The surface covered by this nanobody (VHH) is a mostly helical patch on a glycosyltransferase family 4 protein from Bacteroides. One helix presents a strip of valine, leucine, isoleucine, alanine and phenylalanine, with arginine and lysine side chains around it. All structures and binding changes here were computed, not measured: each outcome reflects how a structure prediction model rated that variant's interface.

Target sequence: MKNILLVLREPFLDRIPSLKSLLWFLANKGYKLTIITSESKNFTLMSFNHDKIRVLKVKQRRHMLELPTSVKIVLRSILYIAFNRIDFILGGDMIGNIISTKIAGLFNCKHVFFMLEYPQIPTNKHPQLNRLQRYENVAICKADCIITHDKWHKQFLVDNYKLPHDKIFLLPNASFTPEFTFKSDFLQERLKLS

Starting binder: QVQLVETGGGLVQPGGSLRLSCTASGFTLDGPLMYWVRQAPGKGLEWLSGILLDTGATSYARSVKGRFTISRDNAKNTLYLQMNSLQPDDTAVYFCVKFVVLEETLDPSPYWGQGTQVTVSS

Structure prediction before any mutation:
Amino acid sequence: MKNILLVLREPFLDRIPSLKSLLWFLANKGYKLTIITSESKNFTLMSFNHDKIRVLKVKQRRHMLELPTSVKIVLRSILYIAFNRIDFILGGDMIGNIISTKIAGLFNCKHVFFMLEYPQIPTNKHPQLNRLQRYENVAICKADCIITHDKWHKQFLVDNYKLPHDKIFLLPNASFTPEFTFKSDFLQERLKLS
Amino acid sequence: QVQLVETGGGLVQPGGSLRLSCTASGFTLDGPLMYWVRQAPGKGLEWLSGILLDTGATSYARSVKGRFTISRDNAKNTLYLQMNSLQPDDTAVYFCVKFVVLEETLDPSPYWGQGTQVTVSS
């Protein structure tokens, strides 16, 4: 069975057209897609429905005694992957990719890193952000495949992380449309998915 | 250190029932995610059922759904697995597992019990 787990910390998939297009493409190729993310009171999480796409939401932390939202996402992801064989984990944002790296290591499964933004340059002003960037740097280096949206992001990854050129794929940042199609089986060939 | 101890295993006839218990002890009493996992002779690990302790949400493997029920007694800090309609291919060592996630790093840390043997035979 072709199964993909997408991990997102922020429930704003409608604001990432290239990721949304990728999910639609994979669903139309017969992949079952499960999205684990946080619930948002102020946004409709998804603007489309597809028989092969399912969303599992965790509630945002509301008070000090509750688990942090990101921890809830980790736990929900572990609960899901233990009972559902997956072909790979797709990390959709910074925290999602950090989580995906941890889970991929724990269950010895493949991680596809979706990169929308450049990794941030370390600064003395933001120690917490520097720590998260270090974790994201680990996720970048450990990923089996990285998807980004232009040649400048690809060149940045090659230059700064010494990544093989063939681990990095371009997916233009485009609005979702039903007529939009990606060429062929690039993920299946690169990851040798069954 | 968290210590998990499984009890309630044993020999049972096909069609029978058993209730496994997993008692957590130590100064880390809360586990946000707990599982039952089994390993049949010569086979890998099979994840059977899990429960998120803050919401009560549960999940089950297809092989045991409808026959096994995971539950928890918060007052006794004990996890249960009620196993009904047992068959010979349910013979395995059964483990409880607790996941703790480090808030700073988001690293999941699994803690395993010692396991309890369940044998389903005539």
């Amino acid at each position: 069975m072709k199964n993909i787990l997408l991990v997102l910390r922020e429930p704003f998939l409608d604001r990432i057209p290239s990721l949304k297009s990728l999910l639609w493409f994979l669903a139309n190729k017969g992949y079952k897609l499960t999205i684990i993310t946080s619930e948002s009171k102020n946004f409709t999480l998804m603007s489309f429905n597809h028989d092969k796409i399912r969303v599992l939401k965790v509630k945002q932390r509301r008070h000090m005694l509750e688990l942090p939202t990101s921890v809830k996402i980790v736990l929900r992801s572990i609960l899901y992957i233990a009972f559902n064989r997956i072909d790979f984990i797709l990390g959709g944002d910074m925290i999602g990719n950090i989580i995906s790296t941890k889970i991929a290591g724990l269950f010895n499964c493949k991680h596809v890193f979706f990169m929308l933004e450049y990794p941030q340059i370390p600064t003395n002003k933001h120690p917490q952000l520097n720590r998260l960037q270090r974790y994201e740097n680990v996720a970048i280096c450990k990923a089996d495949c990285i998807i980004t949206h232009d040649k400048w992001h690809k060149q940045f990854l090659v230059d700064n992380y010494k990544l093989p050129h063939d681990k990095i794929f371009l997916l233009p940042n485009a609005s979702f449309t039903p007529e939009f199609t990606f060429k062929s089986d690039f993920l299946q060939e690169r990851l040798k998915l069954s | 250190q968290v210590q998990l101890v499984e009890t309630g295993g044993g020999l049972v006839q096909p069609g029978g029932s058993l209730r496994l218990s997993c008692t957590a002890s130590g100064f880390t009493l809360d586990g946000p995610l707990m599982y039952w996992v089994r390993q049949a002779p010569g086979k890998g690990l099979e994840w059977l059922s899990g429960i998120l302790l803050d919401t009560g949400a549960t999940s089950y493997a297809r092989s045991v759904k409808g026959r096994f029920t995971i539950s928890r007694d918060n007052a006794k800090n004990t996890l249960y697995l009620q196993m009904n309609s047992l068959q010979p291919d349910d013979t395995a060592v059964y483990f409880c597992v607790k996941f703790v996630v480090l808030e700073e790093t988001l690293d999941p840390s699994p803690y395993w019990g010692q396991g309890t043997q369940v044998t389903v035979s005539s």

Numbering is sequential along each chain and follows no antibody scheme. At the start, binder L33, Y35, W47, L52, F99 and V101 lay along the target strip from V71 to F83, while E104 and D107 in CDR3 paired with target R131 and K102. Both chains have an L106.

## Design 1: F99E

F99E scored far below the starting design. In CDR3, F99 had rested against target I78 and L106, and the model could not place the variant reliably. Burying a carboxylate among these aliphatic side chains probably cost hydration with no compensating partner.

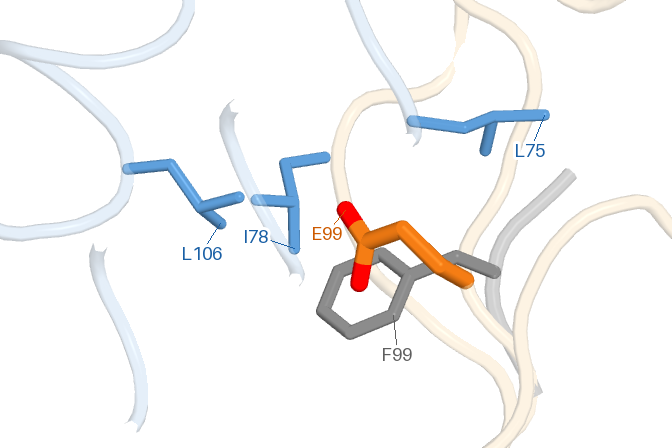
F99E laid onto the earlier pose near target L75, I78 and L106, with the old side chain gray, the new one orange and target residues blue. Throughout, dashed lines are the polar contacts of just the one model drawn; the text goes by what most predictions agree on, which may be fewer bonds.

## Design 2: G50L+E104W

G50L+E104W was predicted to diminish binding greatly. G50 in CDR2 had grazed target L79 and F83, and E104 had formed a salt bridge with target R131. No dependable complex emerged; crowding by leucine, the missing charge or both could be responsible.

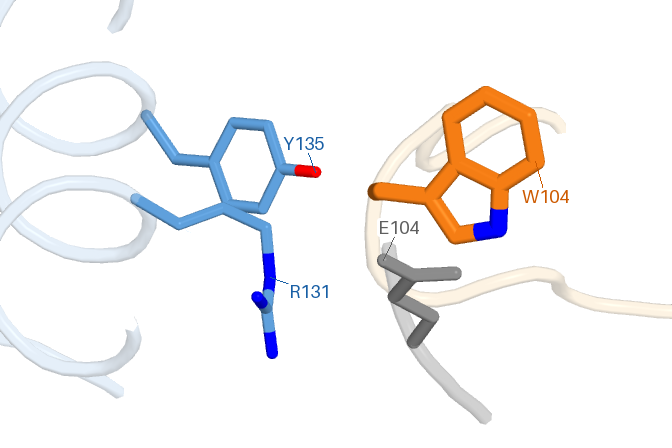
E104W on the earlier pose, beside target R131 and Y135.

## Design 3: L52F

L52F made a much poorer predicted binder. This CDR2 leucine had fitted against target L75 and L79, whereas the variant's placement was uncertain. Both side chains are hydrophobic, so the ring's bulk or shape was the likely problem.

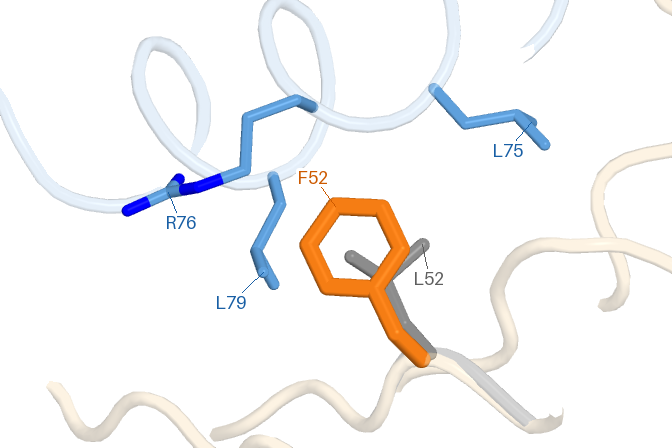
L52F on the earlier pose, with target L75, R76 and L79.

## Design 4: P32G

P32G scored above the start and became the running best. The CDR1 proline had made no steady contact; glycine brushed target L67 and L75, while binder L106 lost contact with target V71. These small shifts hardly explain the gain, though a freer backbone may have helped the loop settle.

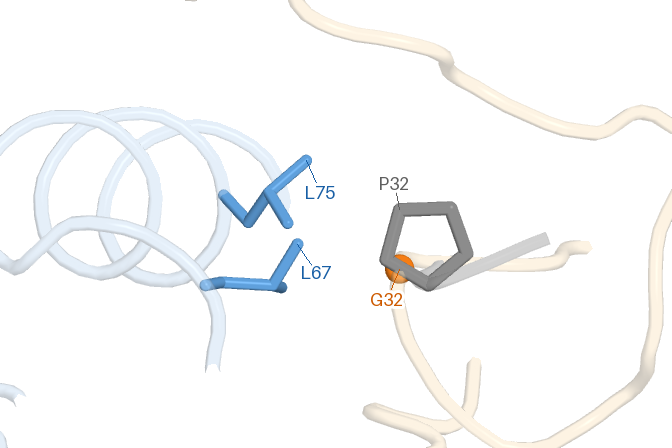
P32G near target L67 and L75.

## Design 5: G31M+P108H

Adding G31M+P108H was computed to be unfavorable. In CDR1, M31 reached target L67, where glycine had had no steady partner. In CDR3, H108 kept proline's contacts with target I78, K102 and L106 and hydrogen-bonded to the K102 backbone. Binder E103 gained a salt bridge to target R61, and binder L106 replaced D107 in packing against target K102. The added contacts did not translate into a better prediction, and they leave the decline unexplained.

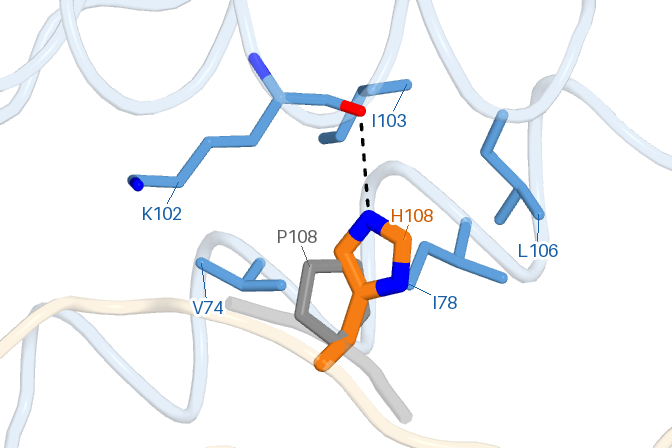
P108H among target V74, I78, K102, I103 and L106.

## Design 6: F99E with G32

F99E, this time made on the P32G design, was far less likely to bind, by the model. The ring that had met target I78 and L106 was gone, and the binder again found no reliable position, consistent with this spot rejecting a charge.

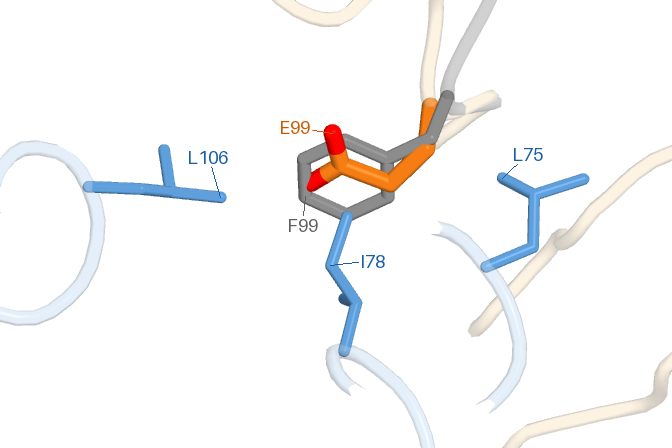
F99E on the earlier pose, facing target L75, I78 and L106.

## Design 7: E103P+T105D

E103P+T105D scored far below the running best. These CDR3 residues had touched target P68 and Y135, respectively, and the variant could not be placed with confidence. Proline may have distorted the loop, but this pair alone could not separate the two effects.

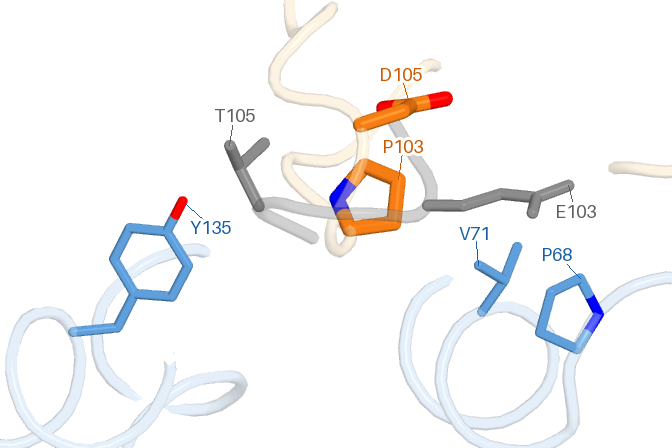
E103P+T105D on the earlier pose, near target P68, V71 and Y135.

## Design 8: L106F

The binder edit L106F was computed to be strongly unfavorable. The CDR3 leucine had nestled against target S70 and I99; with phenylalanine, the binding mode was unresolved. That space may be too tight for a rigid ring.

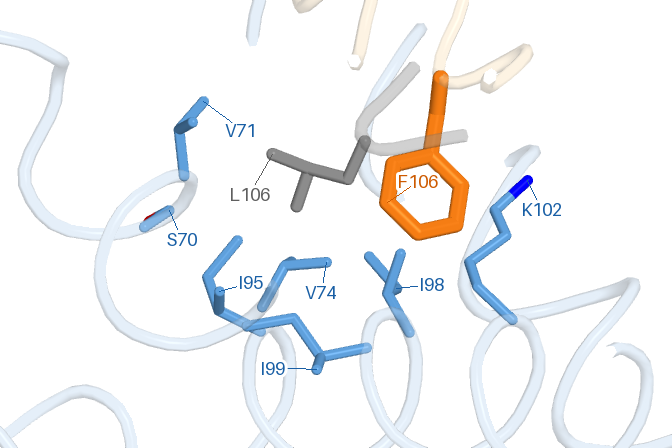
Binder L106F on the earlier pose, amid target residues including S70, V74, I95 and I99.

## Design 9: G32D

G32D gave a far poorer predicted binder. Glycine had only skimmed target L67 and L75, and the variant yielded no trustworthy complex. Aspartate would bring charge near these leucines and restrict the backbone, either of which could hurt.

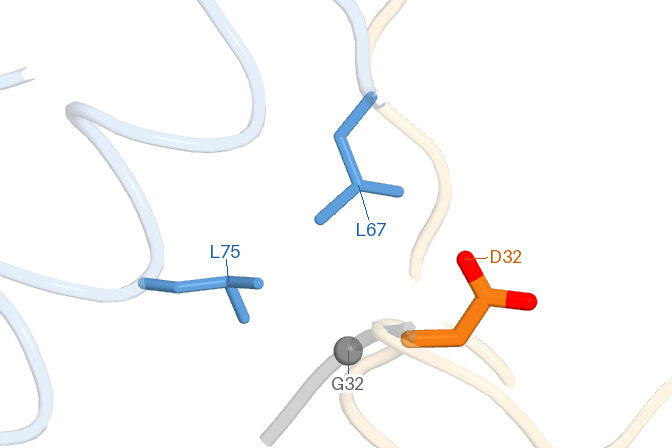
G32D beside target L67 and L75.

## Design 10: Y35F+S59K

Y35F+S59K was predicted to diminish binding sharply. Y35 in CDR1 had contacted target I78, L79, A82 and F83, hydrogen-bonding to the backbone of I78 and L79. S59 in CDR2 had lain against target L79 and F83. With no reliable structure, the missing hydroxyl and the lysine placed near nonpolar residues both remained possible causes.

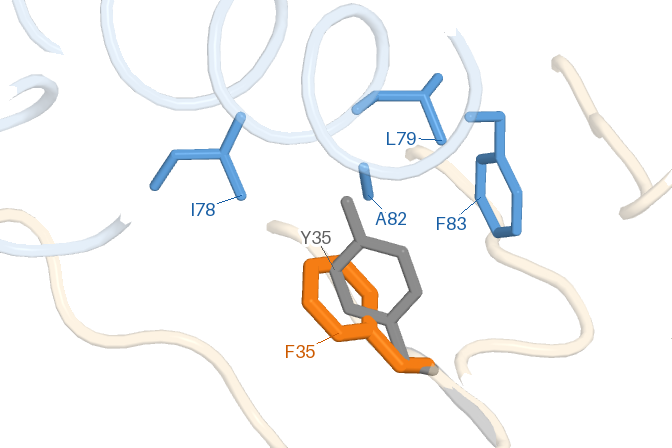
Y35F on the earlier pose, against target I78, L79, A82 and F83.

## Design 11: E103P

E103P alone scored far below the running best. Glutamate had leaned on target P68, and the variant's position was uncertain. Proline was therefore enough for a loss like that of design 7, perhaps because its ring constrained the CDR3 backbone.

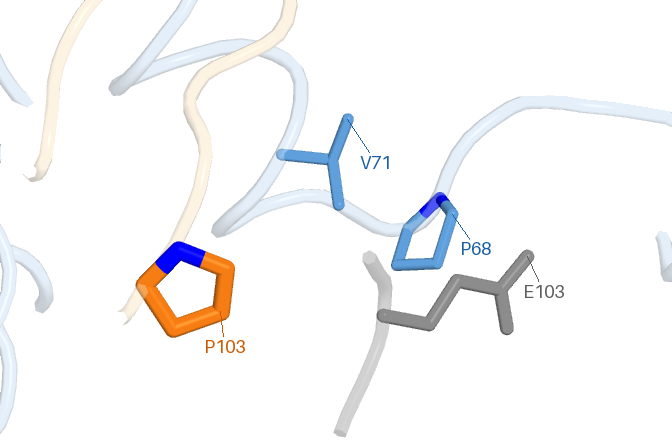
E103P on the earlier pose, next to target P68 and V71.

## Design 12: A57E+L102D

A57E+L102D was predicted to boost binding greatly, and both edits joined P32G in the running best. A57 in CDR2 had just reached target L79; glutamate packed against target R76 and L79 and formed a salt bridge with R76. Position 102 in CDR3 had no steady contact before or after. The new charge pair is the more obvious explanation, but neither edit was tested alone.

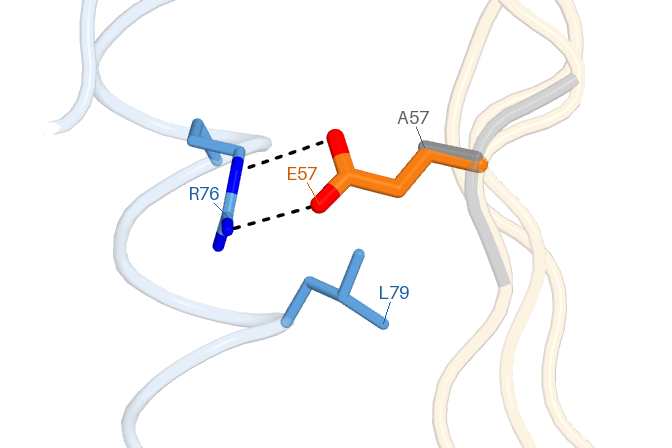
A57E with target R76 and L79.

## Design 13: F99Q+V101S

With F99Q+V101S, the nanobody was much less likely to bind, by the model. F99 had covered target I78 and L106, and V101 target V71, V74 and L75. No convincing arrangement replaced these contacts, probably because the polar pair matched this greasy surface poorly.

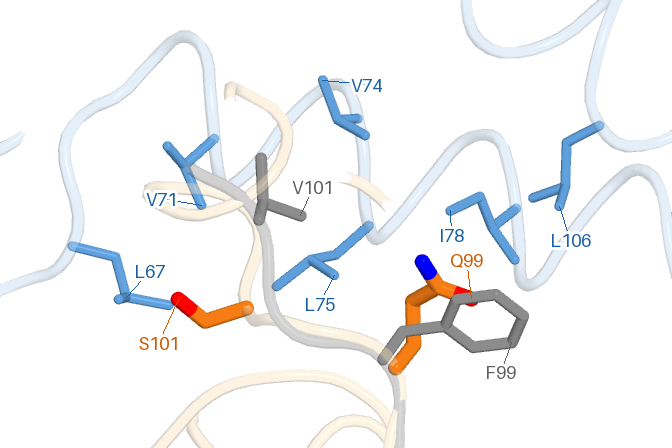
F99Q+V101S on the earlier pose, over target V71, V74, L75, I78 and L106.

## Design 14: Y35M

Y35M produced a better predicted binder and was carried forward. Methionine kept tyrosine's contacts with target I78, L79, A82 and F83 without the backbone hydrogen bonds, which thus appeared dispensable. Its flexible chain may fit the helix more comfortably. Elsewhere, binder E104 regained its salt bridge with target R131, while E57 lost contact with target L79 and P108 with target K102.

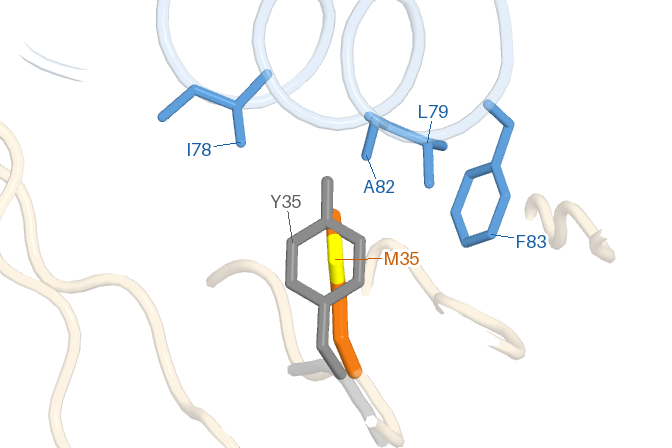
Y35M against target I78, L79, A82 and F83.

## Design 15: T105D+D107N

T105D+D107N scored about level with the running best and was not kept. T105 had lightly touched target I98, K102 and Y135; aspartate settled against Y135. N107 still contacted target K102 but lacked the salt bridge, and binder P108 also met that lysine. Either the bridge mattered little or the other changes offset its loss.

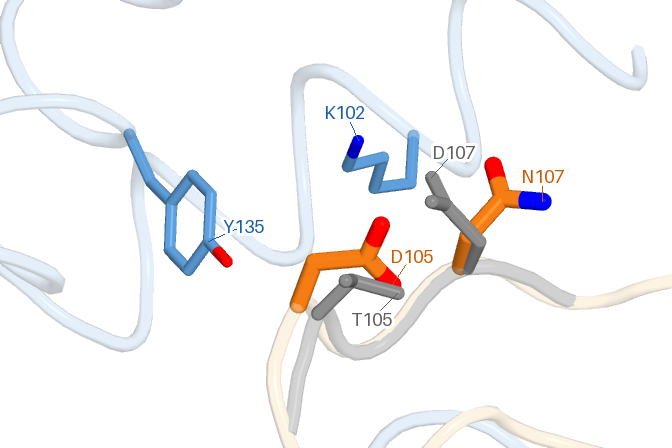
T105D+D107N near target K102 and Y135.

## Design 16: F99I

F99I was computed to be roughly neutral, so F99 stayed. Isoleucine met target L75 in place of I78 and L106, and binder M35 lost contact with target I78, L79 and A82. Set against the glutamate variants, this suggests that nonpolar character mattered more here than an aromatic ring.

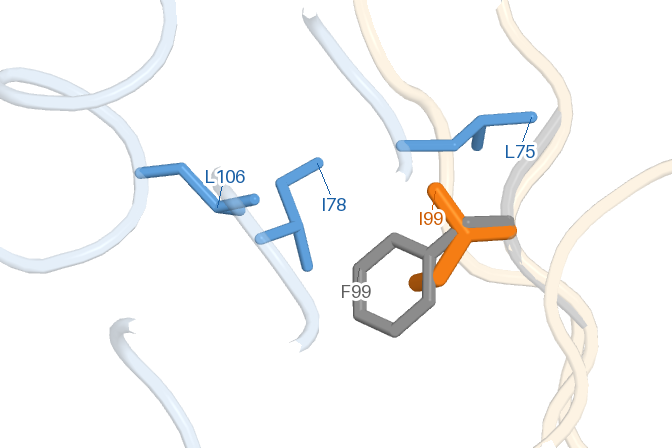
F99I with target L75, I78 and L106.

## Design 17: G50R

G50R scored far below the running best. Arginine pressed against target L79 and F83, which glycine had scarcely reached, but binder M35 lost target I78 and F83, and binder L52 lost target L75. A large side chain here probably displaces its neighbors, which would also fit design 2.

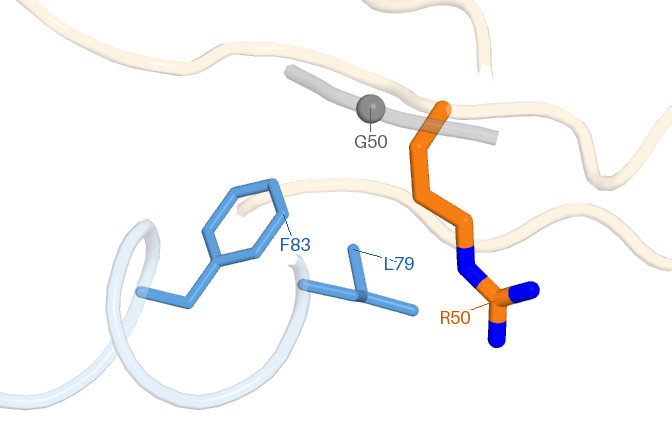
G50R beside target L79 and F83.

## Design 18: S59Y

S59Y left predicted binding about unchanged and was not adopted. Tyrosine kept serine's contacts with target L79 and F83 and added packing and a hydrogen bond to target R76, which binder L52 no longer touched. Binder P108 and P110 gained contact with target K102 and L106, respectively. There seemed to be room for a ring, but no net benefit.

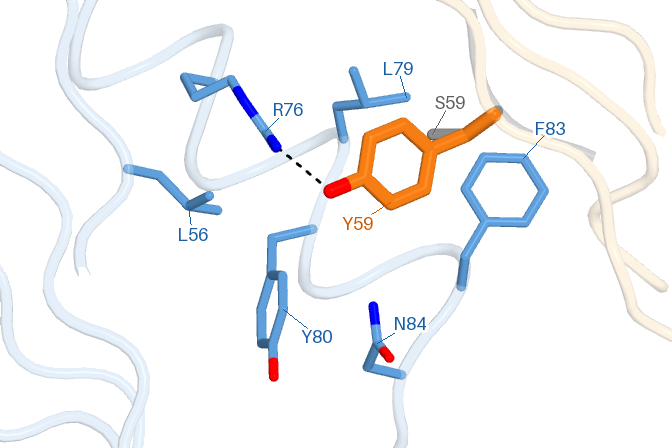
S59Y among target residues including R76, L79, Y80 and F83.

## What the target wants

The overall best was design 14, carrying P32G+Y35M+A57E+L102D, a far better predicted binder than the start, with a confidently modelled interface.

Final binder: QVQLVETGGGLVQPGGSLRLSCTASGFTLDGGLMMWVRQAPGKGLEWLSGILLDTGETSYARSVKGRFTISRDNAKNTLYLQMNSLQPDDTAVYFCVKFVVDEETLDPSPYWGQGTQVTVSS

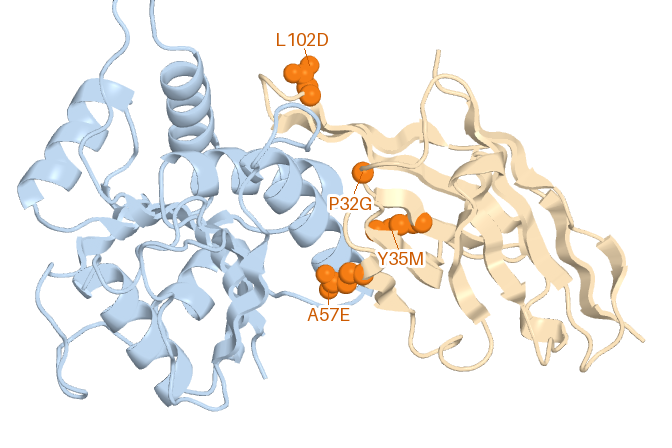
The final complex, with the target pale blue, the binder pale orange and the side chains that differ from the start as orange spheres.

The predictions favor nonpolar cover for the target strip from V71 to F83, supplied by binder L33, M35, W47, L52, F99 and V101. Methionine was preferred to tyrosine at 35, and either phenylalanine or isoleucine served at 99. At binder positions 52 and 106, leucine was strongly preferred to phenylalanine, and glycine was the best residue tried at 32 and 50.

Around that core, the favored design set acidic residues against the target's basic ones: E57 (introduced with D102) at R76, E104 at R131 and D107 at K102, although this last bridge could be given up alongside T105D. The predictions argue against negative charge at binder positions 32 and 99, polar residues at 99 and 101 together, bulk at 50 and proline at 103. They also caution against choosing an edit merely because it adds contacts.